Engineer: The target is a DUF1289 domain-containing protein: MSRTGMPRIDTSRIGTPCIGICSSGIGDSVCRGCMRCAHEVSQWNGFSDAERQLVWARLDRFLVQIVNNRLELRDVALLKAALADWNIPCDAARPPQRWLYDLLRLAGSRIGDRAACGFGVLPGSEDLSTAQLCRAIEREWHALSLAHFERYIAPGLGLIQSS

The starting minibinder is: QSFFGRYLNLAEIERLMERIEREAEEQGLSAEEYIEKALEELANEDDDEEYEDLLIYVYARIREAQEEQ

A model of the two together, with the target as the first chain:
């Protein structure tokens, strides 16, 4: 859709949310890795920047809620330092809760002192290992994304009758 | 400011789920029917996306718990 006379740089800075785990090809309506809907995965290369931004905004909004249910960000500077120590990119376009999720996923059990990484664990999650926390966050993020897809997205695609 | 103006932690969400289950029972509805009714009422007001997301999340949690056990 770059035919409107405004020059567009085809090297958009709005990259894919894909993390290398894709389940949309096996029938999942929502990818268990990146939480995009299956049609968003398949059509991503054809999306405008505006469409990609809407997908990212939804993914970020949901992840912020799910992370905040279980974890408390206490010190963003310490979180950034921890990401740097593990050579994990800290994308400024993402909310800090995404940075925290990436830390849990990529540093894993090597996180020895959670407070030193700038976060704490809220009541109800204190006894969970880092792996258990990460799995719980992913399961709940997927559950929210799937319920949202079924209520608001699928009817517009003609897949589920909602009313 | 949104429904609570902030994000709820897991304990607060569990208390909300219990309140929803109690209120649904008082009206003779399942928790799912109660939440669906609340979501339809929000669609008429249009501006509380965060509360809507919270209700969708609570709906997903209740359904998941029923299906697993």
């Amino acid at each position: 859709m770059s035919r409107t006379g405004m020059p567009r740089i085809d090297t958009s800075r709005i990259g894919t949310p894909c993390i290398g785990i894709c389940s949309s090809g096996i029938g999942d309506s929502v990818c268990r890795g990146c939480m995009r809907c299956a049609h968003e995965v398949s059509q991503w290369n054809g999306f405008s920047d505006a469409e990609r931004q809407l997908v990212w905004a939804r993914l970020d909004r949901f992840l912020v809620q799910i992370v905040n249910n279980r974890l408390e960000l206490r010190d963003v500077a310490l979180l950034k330092a921890a990401l740097a120590d593990w050579n994990i990119p800290c994308d400024a376009a993402r909310p800090p809760q995404r940075w925290l999720y990436d830390l849990l996923r990529l540093a894993g059990s090597r996180i020895g002192d959670r407070a030193a990484c700038g976060f704490g664990v809220l009541p109800g999650s204190e006894d969970l290992s880092t792996a258990q926390l990460c799995r719980a966050i992913e399961r709940e993020w997927h559950a929210l994304s799937l319920a949202h897809f079924e209520r608001y997205i699928a009817p517009g695609l003609g897949l589920i009758q909602s009313s | 400011q949104s429904f609570f103006g902030r994000y709820l932690n897991l304990a607060e969400i569990e208390r909300l789920m219990e309140r929803i289950e109690r209120e649904a029972e008082e009206q003779g509805l399942s928790a799912e029917e109660y939440i669906e009714k609340a979501l339809e009422e929000l669609a008429n007001e249009d501006d509380d996306e965060e509360y809507e997301d919270l209700l969708i999340y609570v709906y997903a949690r209740i359904r998941e718990a029923q299906e697993e056990q």

Analyst: All structures and outcomes here come from computational prediction, and none from measurement.

Engineer: What does N44→A do in the binder's second helix?

Analyst: Computed binding is essentially unchanged. Neither asparagine nor alanine keeps a contact with the target here, and the starting design remains the parent sequence.

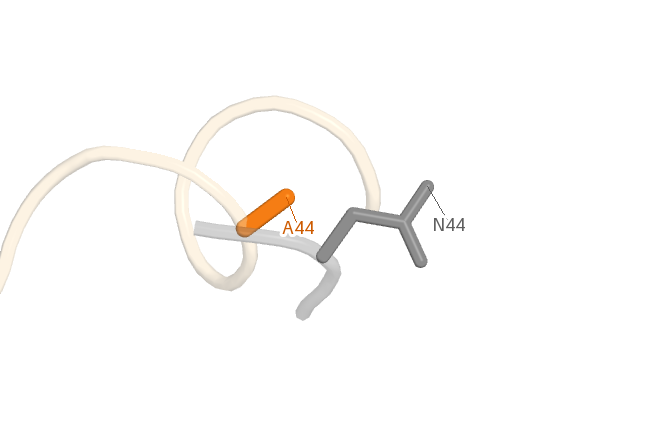
N44→A, with the old side chain in gray and the new in orange; target residues, blue in close-ups, are too distant to appear here. In every panel, a dashed line is a polar contact in that particular model; the description keeps to bonds found in a majority of the models.

Engineer: And L54→A, in the third helix?

Analyst: Computed binding goes down, so leucine stays. L54 only grazes target Q65, yet the alanine variant cannot be placed reliably on the target. That faint contact hardly explains the result; leucine may instead support the binder's own fold.

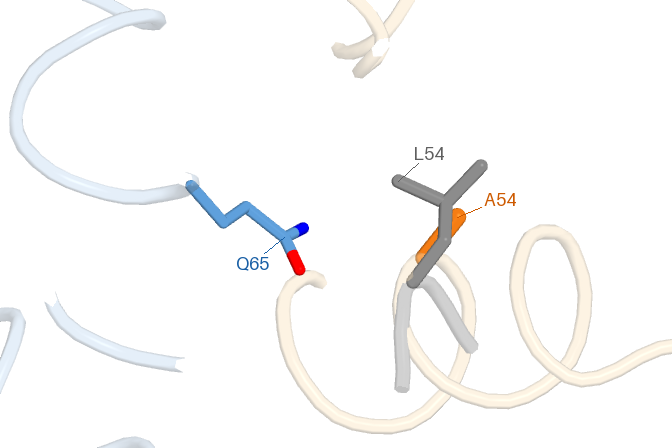
L54→A beside target Q65.

Engineer: How does Y57→W fare, further along that helix?

Analyst: It is computed to be unfavorable and is dropped. Y57 rests against target I66 and L144 and hydrogen-bonds to E140, whereas the tryptophan variant has no dependable pose. The larger double ring may fit poorly between these target helices.

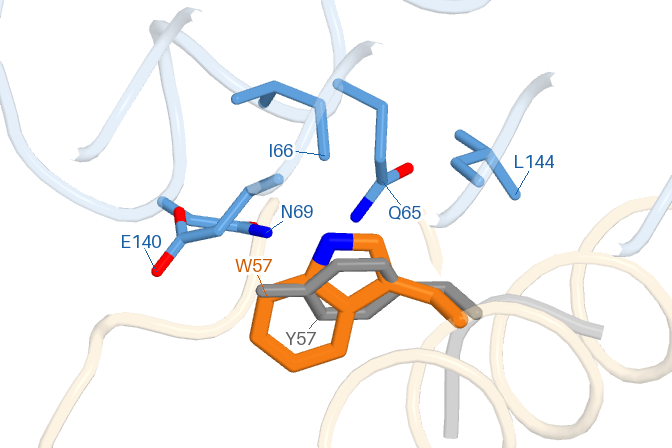
Y57→W among target Q65, I66, N69, E140 and L144.

Engineer: What about Y57→T?

Analyst: Computed binding goes down here too, and tyrosine stays. The binder's placement is again uncertain. Threonine may be too short to reach target I66 and L144, and its branching next to the backbone suits a helix poorly.

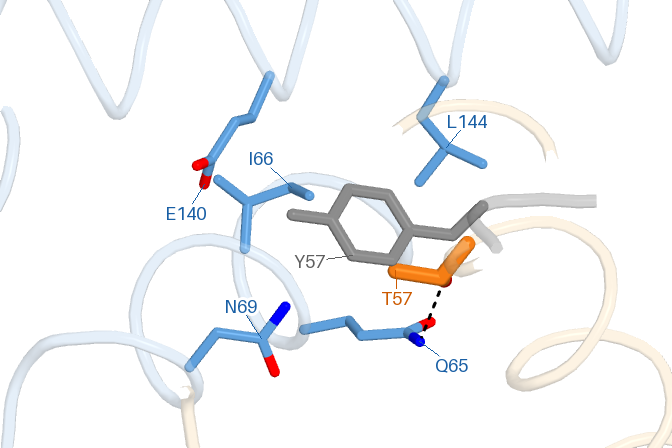
Y57→T among target Q65, I66, N69, E140 and L144.

Engineer: What happens with Y7→N + E64→M?

Analyst: The pair is computed to be favorable and gives the new parent sequence. In the binder's opening loop, N7 keeps tyrosine's contact with target N68 but gives up V64 and Q65. In the third helix, M64 trades a salt bridge to target R139 for packing against R139, E140 and A143, while binder E68 takes over the bridge. Adding nonpolar packing while preserving the charge pair may explain the gain, though neither mutation is tested alone.

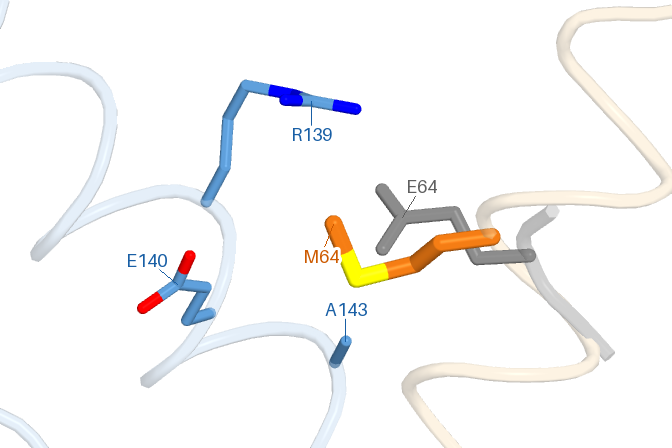
E64→M with target R139, E140 and A143.

Engineer: And I56→L, in the third helix?

Analyst: Computed binding goes up, and the mutation is carried forward. Leucine keeps isoleucine's contacts with target L144, A147 and H148 but loses Y152. Nearby, binder D53 gains a backbone hydrogen bond to target Q65, and binder Y57 now leans on target Q65 and E140. Moving the side-chain branch outward may let the helix settle more closely.

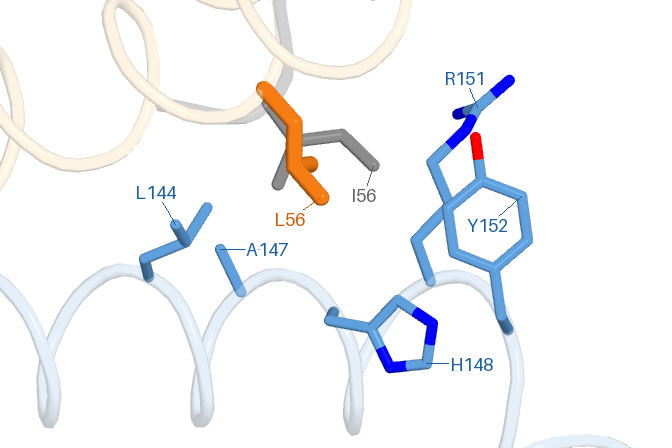
I56→L with target L144, A147, H148, R151 and Y152.

Engineer: What does Y57→L do in this parent sequence?

Analyst: Computed binding holds about level, so tyrosine is retained. Y57 touches target Q65, I66, N69, E140 and L144, hydrogen-bonding to N69 and E140; leucine keeps only Q65. Binder L10 and R61 lose packing against target G124 and E140, respectively, while binder L8 gains a backbone hydrogen bond to target N69. Tyrosine's hydrogen bonds therefore seem dispensable. Leucine's shape may suit this spot better than tryptophan's or threonine's, although those variants have a different parent sequence.

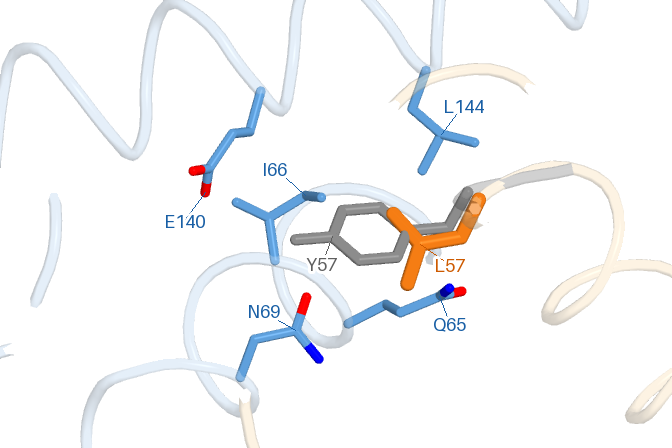
Y57→L among target Q65, I66, N69, E140 and L144.

Engineer: How about A60→P, one helical turn along?

Analyst: Computed binding goes down sharply, and alanine stays. A60 nestles against target A143 and L144, but with proline no reliable complex emerges. Proline lacks the backbone amide hydrogen a helix needs, so it probably distorts the binder's main contact helix.

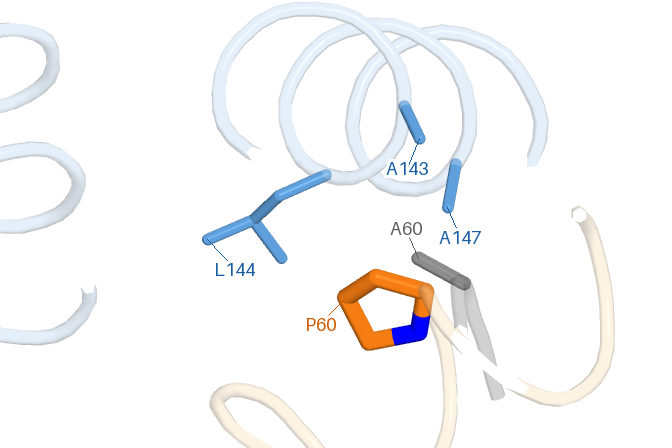
A60→P laid onto the parent sequence's pose, with target A143, L144 and A147.

Engineer: What comes of L8→Q + L54→Y + A60→M?

Analyst: This variant is computed to be strongly unfavorable and is discarded. Binder loop position 8 still only brushes target N68 and N69, now also L122, and position 54 still grazes target Q65. M60 adds target E140 to alanine's contacts, while binder R61 loses its packing there. Methionine may crowd a tight spot, but the three effects cannot be separated.

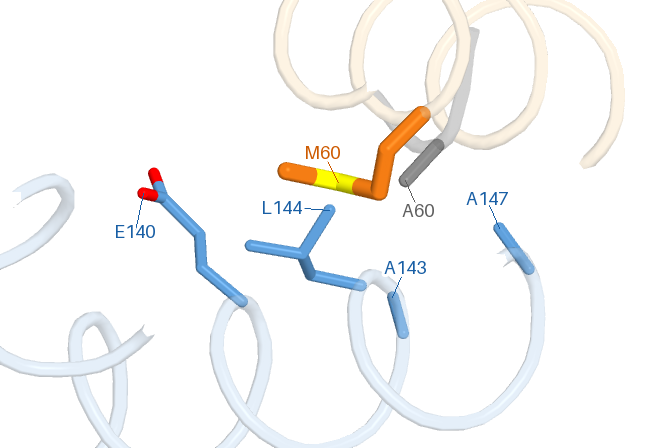
A60→M with target E140, A143, L144 and A147.

Engineer: And E52→R + D53→S + L56→A, all in the third helix?

Analyst: Computed binding goes down steeply, so the parent sequence stands. There, E52 hydrogen-bonds to target Y152, D53 forms a salt bridge with target R61, and L56 covers target L144, A147 and H148. The variant has no trustworthy pose. Lost charge pairing and lost hydrophobic bulk could both contribute.

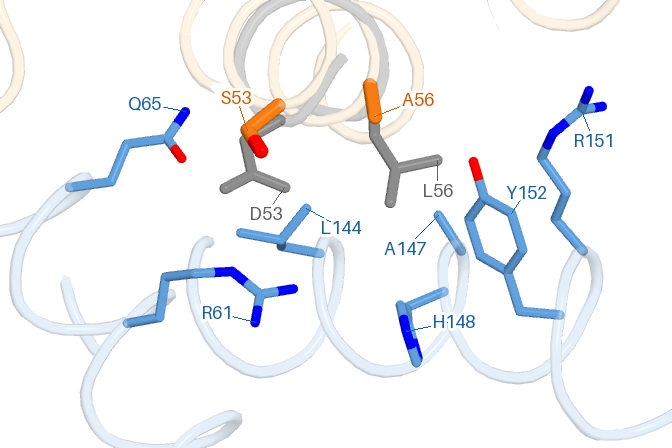
L56→A + D53→S laid onto the parent sequence's pose, with target residues including R61, Q65, L144, A147 and H148.

Engineer: What does L39→E do in the second helix?

Analyst: It is computed to be highly unfavorable, and leucine is kept. L39 lies against target R151, and glutamate replaces that packing with a salt bridge. Meanwhile, binder E52 and D53 lose their hydrogen bonds to target Y152 and Q65, and binder Y57 loses its packing on target E140. Arginine has a nonpolar stem as well as a charged tip, and covering it may be worth more here than pairing charges. Leucine may also brace the binder's helices.

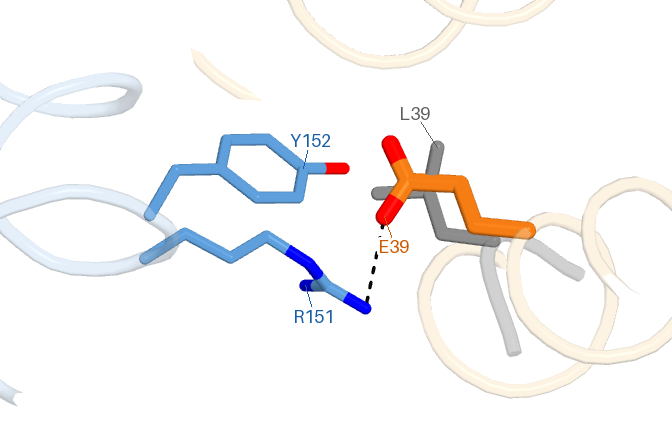
L39→E with target R151 and Y152.

Engineer: How does A60→L fare?

Analyst: Computed binding goes down by a wide margin, and the mutation is dropped. The binder has no well-defined position on the target. The space against target A143 and L144 that holds alanine's methyl group is probably too small for leucine.

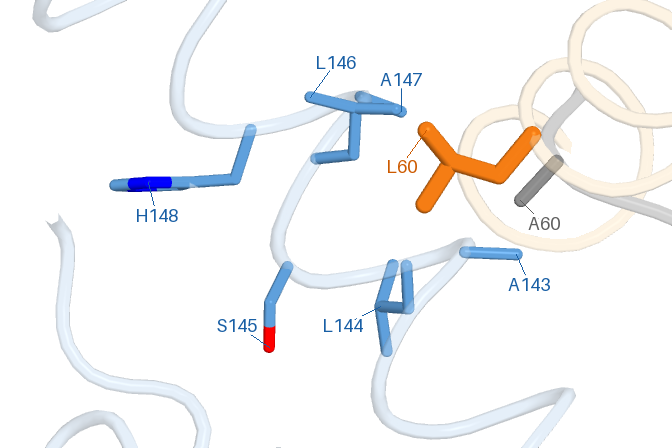
A60→L laid onto the parent sequence's pose, with target residues A143 through H148.

Engineer: What about E40→I + E52→S + R63→Y?

Analyst: Together they are computed to be very unfavorable, and none is kept. In the parent sequence, second-helix E40 skims target R151, E52 hydrogen-bonds to target Y152, and third-helix R63 pairs with target E150. Replacing all three charged residues leaves the pose uncertain, and no single mutation can take the blame.

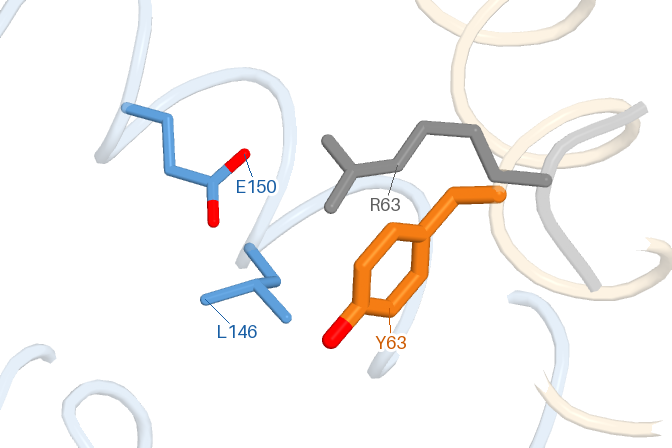
R63→Y with target L146 and E150.

Engineer: And A60→S?

Analyst: Computed binding goes down, so alanine remains. Serine touches target A143 but no longer L144, and binder Y57 loses its packing against target E140. Small size alone seems insufficient, perhaps because a hydroxyl is poorly suited to this nonpolar patch.

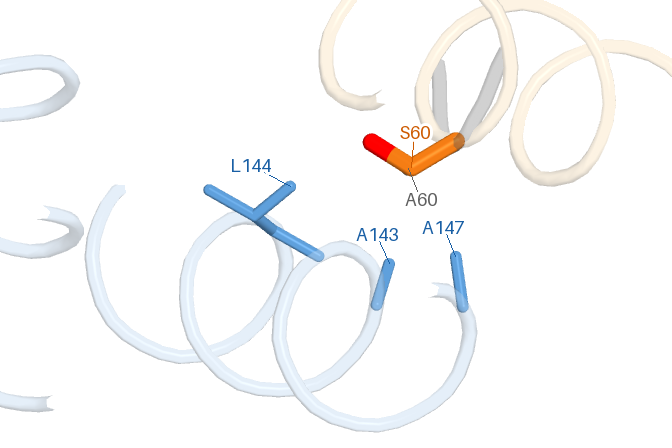
A60→S with target A143, L144 and A147.

Engineer: What is the result of Y57→F + A60→M?

Analyst: The pair is computed to be strongly unfavorable and is set aside. Without the hydroxyl, F57 keeps most of tyrosine's packing but loses the hydrogen bonds to target N69 and E140. M60 again reaches target E140 as well as A143 and L144. Binder E36 gains a salt bridge to target R151, but binder L10, E52 and D53 lose interactions with target G124, Y152 and Q65, respectively. Crowding at position 60 would agree with A60→L, though methionine is not isolated.

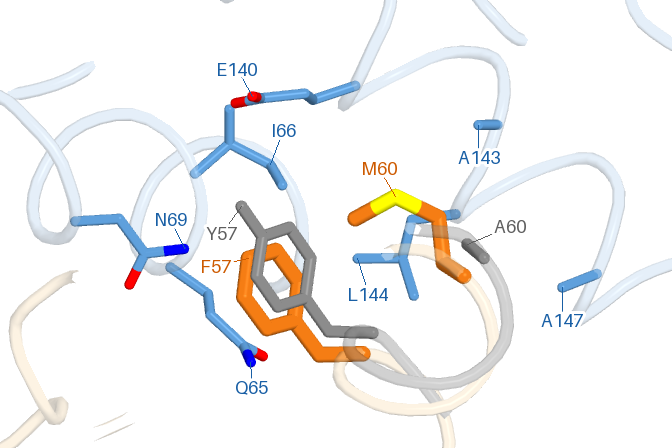
Y57→F + A60→M with target Q65, I66, N69, E140, A143, L144 and A147.

Engineer: What does E40→D do?

Analyst: Computed binding goes up, and D40 joins the parent sequence. Where glutamate only skims target R151, aspartate forms a salt bridge with it. The charge is the same, so the shorter side chain probably holds its carboxylate in a better position.

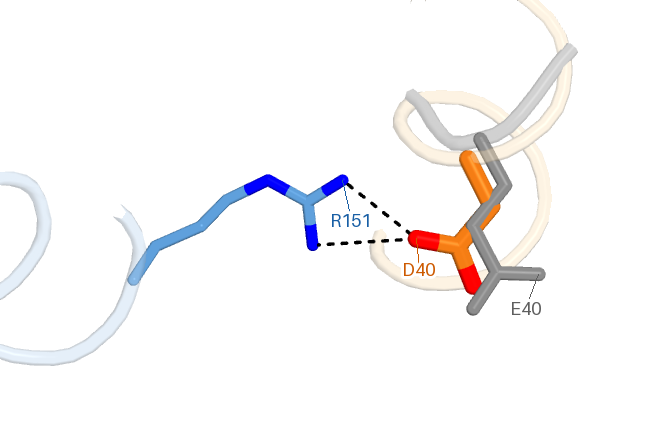
E40→D beside target R151.

Engineer: And L10→M + D48→S + R63→K?

Analyst: This variant is computed to be favorable and becomes the parent sequence. In the first helix, M10 keeps leucine's backbone hydrogen bond with target N69 and its packing against R70 and G124. It adds a backbone hydrogen bond with target P123 and packing on N69. Third-helix position 48 has no lasting target contact either way, and K63 gives up the salt bridge to target E150. Binder E52 also loses its hydrogen bond to target Y152, and binder Y57 its packing on target N69. A closer fit around M10 may outweigh these losses, but the credit belongs to the set.

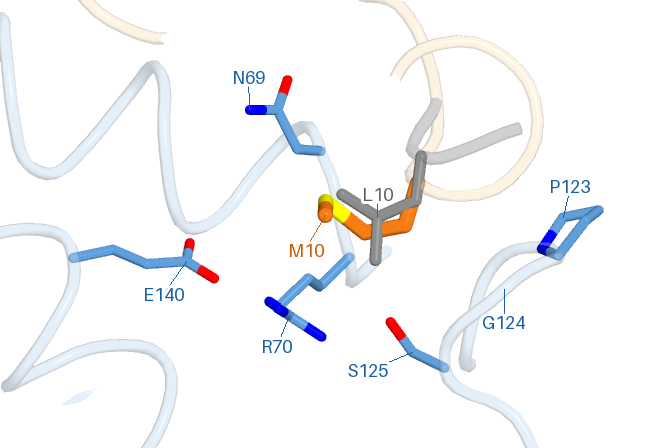
L10→M with target N69, R70, P123, G124, S125 and E140.

Engineer: Which design is best overall?

Analyst: It carries Y7→N + L10→M + E40→D + D48→S + I56→L + R63→K + E64→M. Its computed binding is far above the starting design's, and its interface is predicted with confidence. Its sequence is: QSFFGRNLNMAEIERLMERIEREAEEQGLSAEEYIEKALDELANEDDSEEYEDLLLYVYARIKMAQEEQ

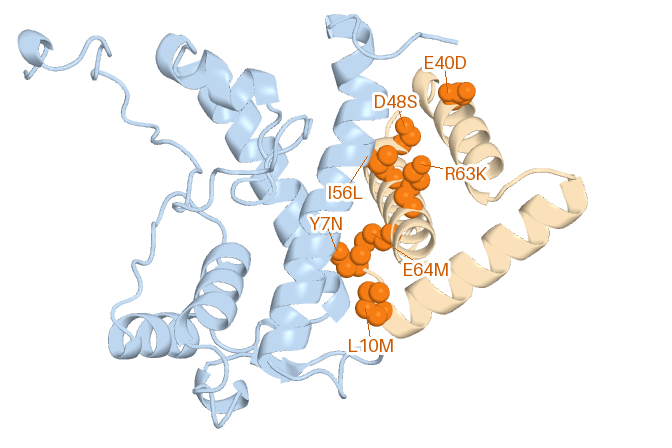
The final complex, with the target in pale blue, the binder in pale orange and side chains that differ from the start as orange spheres.

Engineer: What does this target want from a binder?

Analyst: The predictions favor a closely fitting, largely nonpolar third-helix face against the target helix running through R139 to H148. That means leucine at binder position 56, alanine at 60 and, on the evidence of a paired mutation, methionine at 64. Position 57 accepts tyrosine or leucine.

Around that face, they favor binder acids that reach target arginines: D40 with R151, D53 with R61 and E68 with R139, while binder L39 gives R151 nonpolar cover. In the first helix, the backbones of binder M10 and A11 hold target P123, and M10 also holds N69. The bonds to target E150 and Y152 appear expendable.

The predictions disfavor proline, bulk or a hydroxyl at binder position 60, tryptophan or threonine at 57, alanine at 54, and glutamate at 39, even though it makes a salt bridge.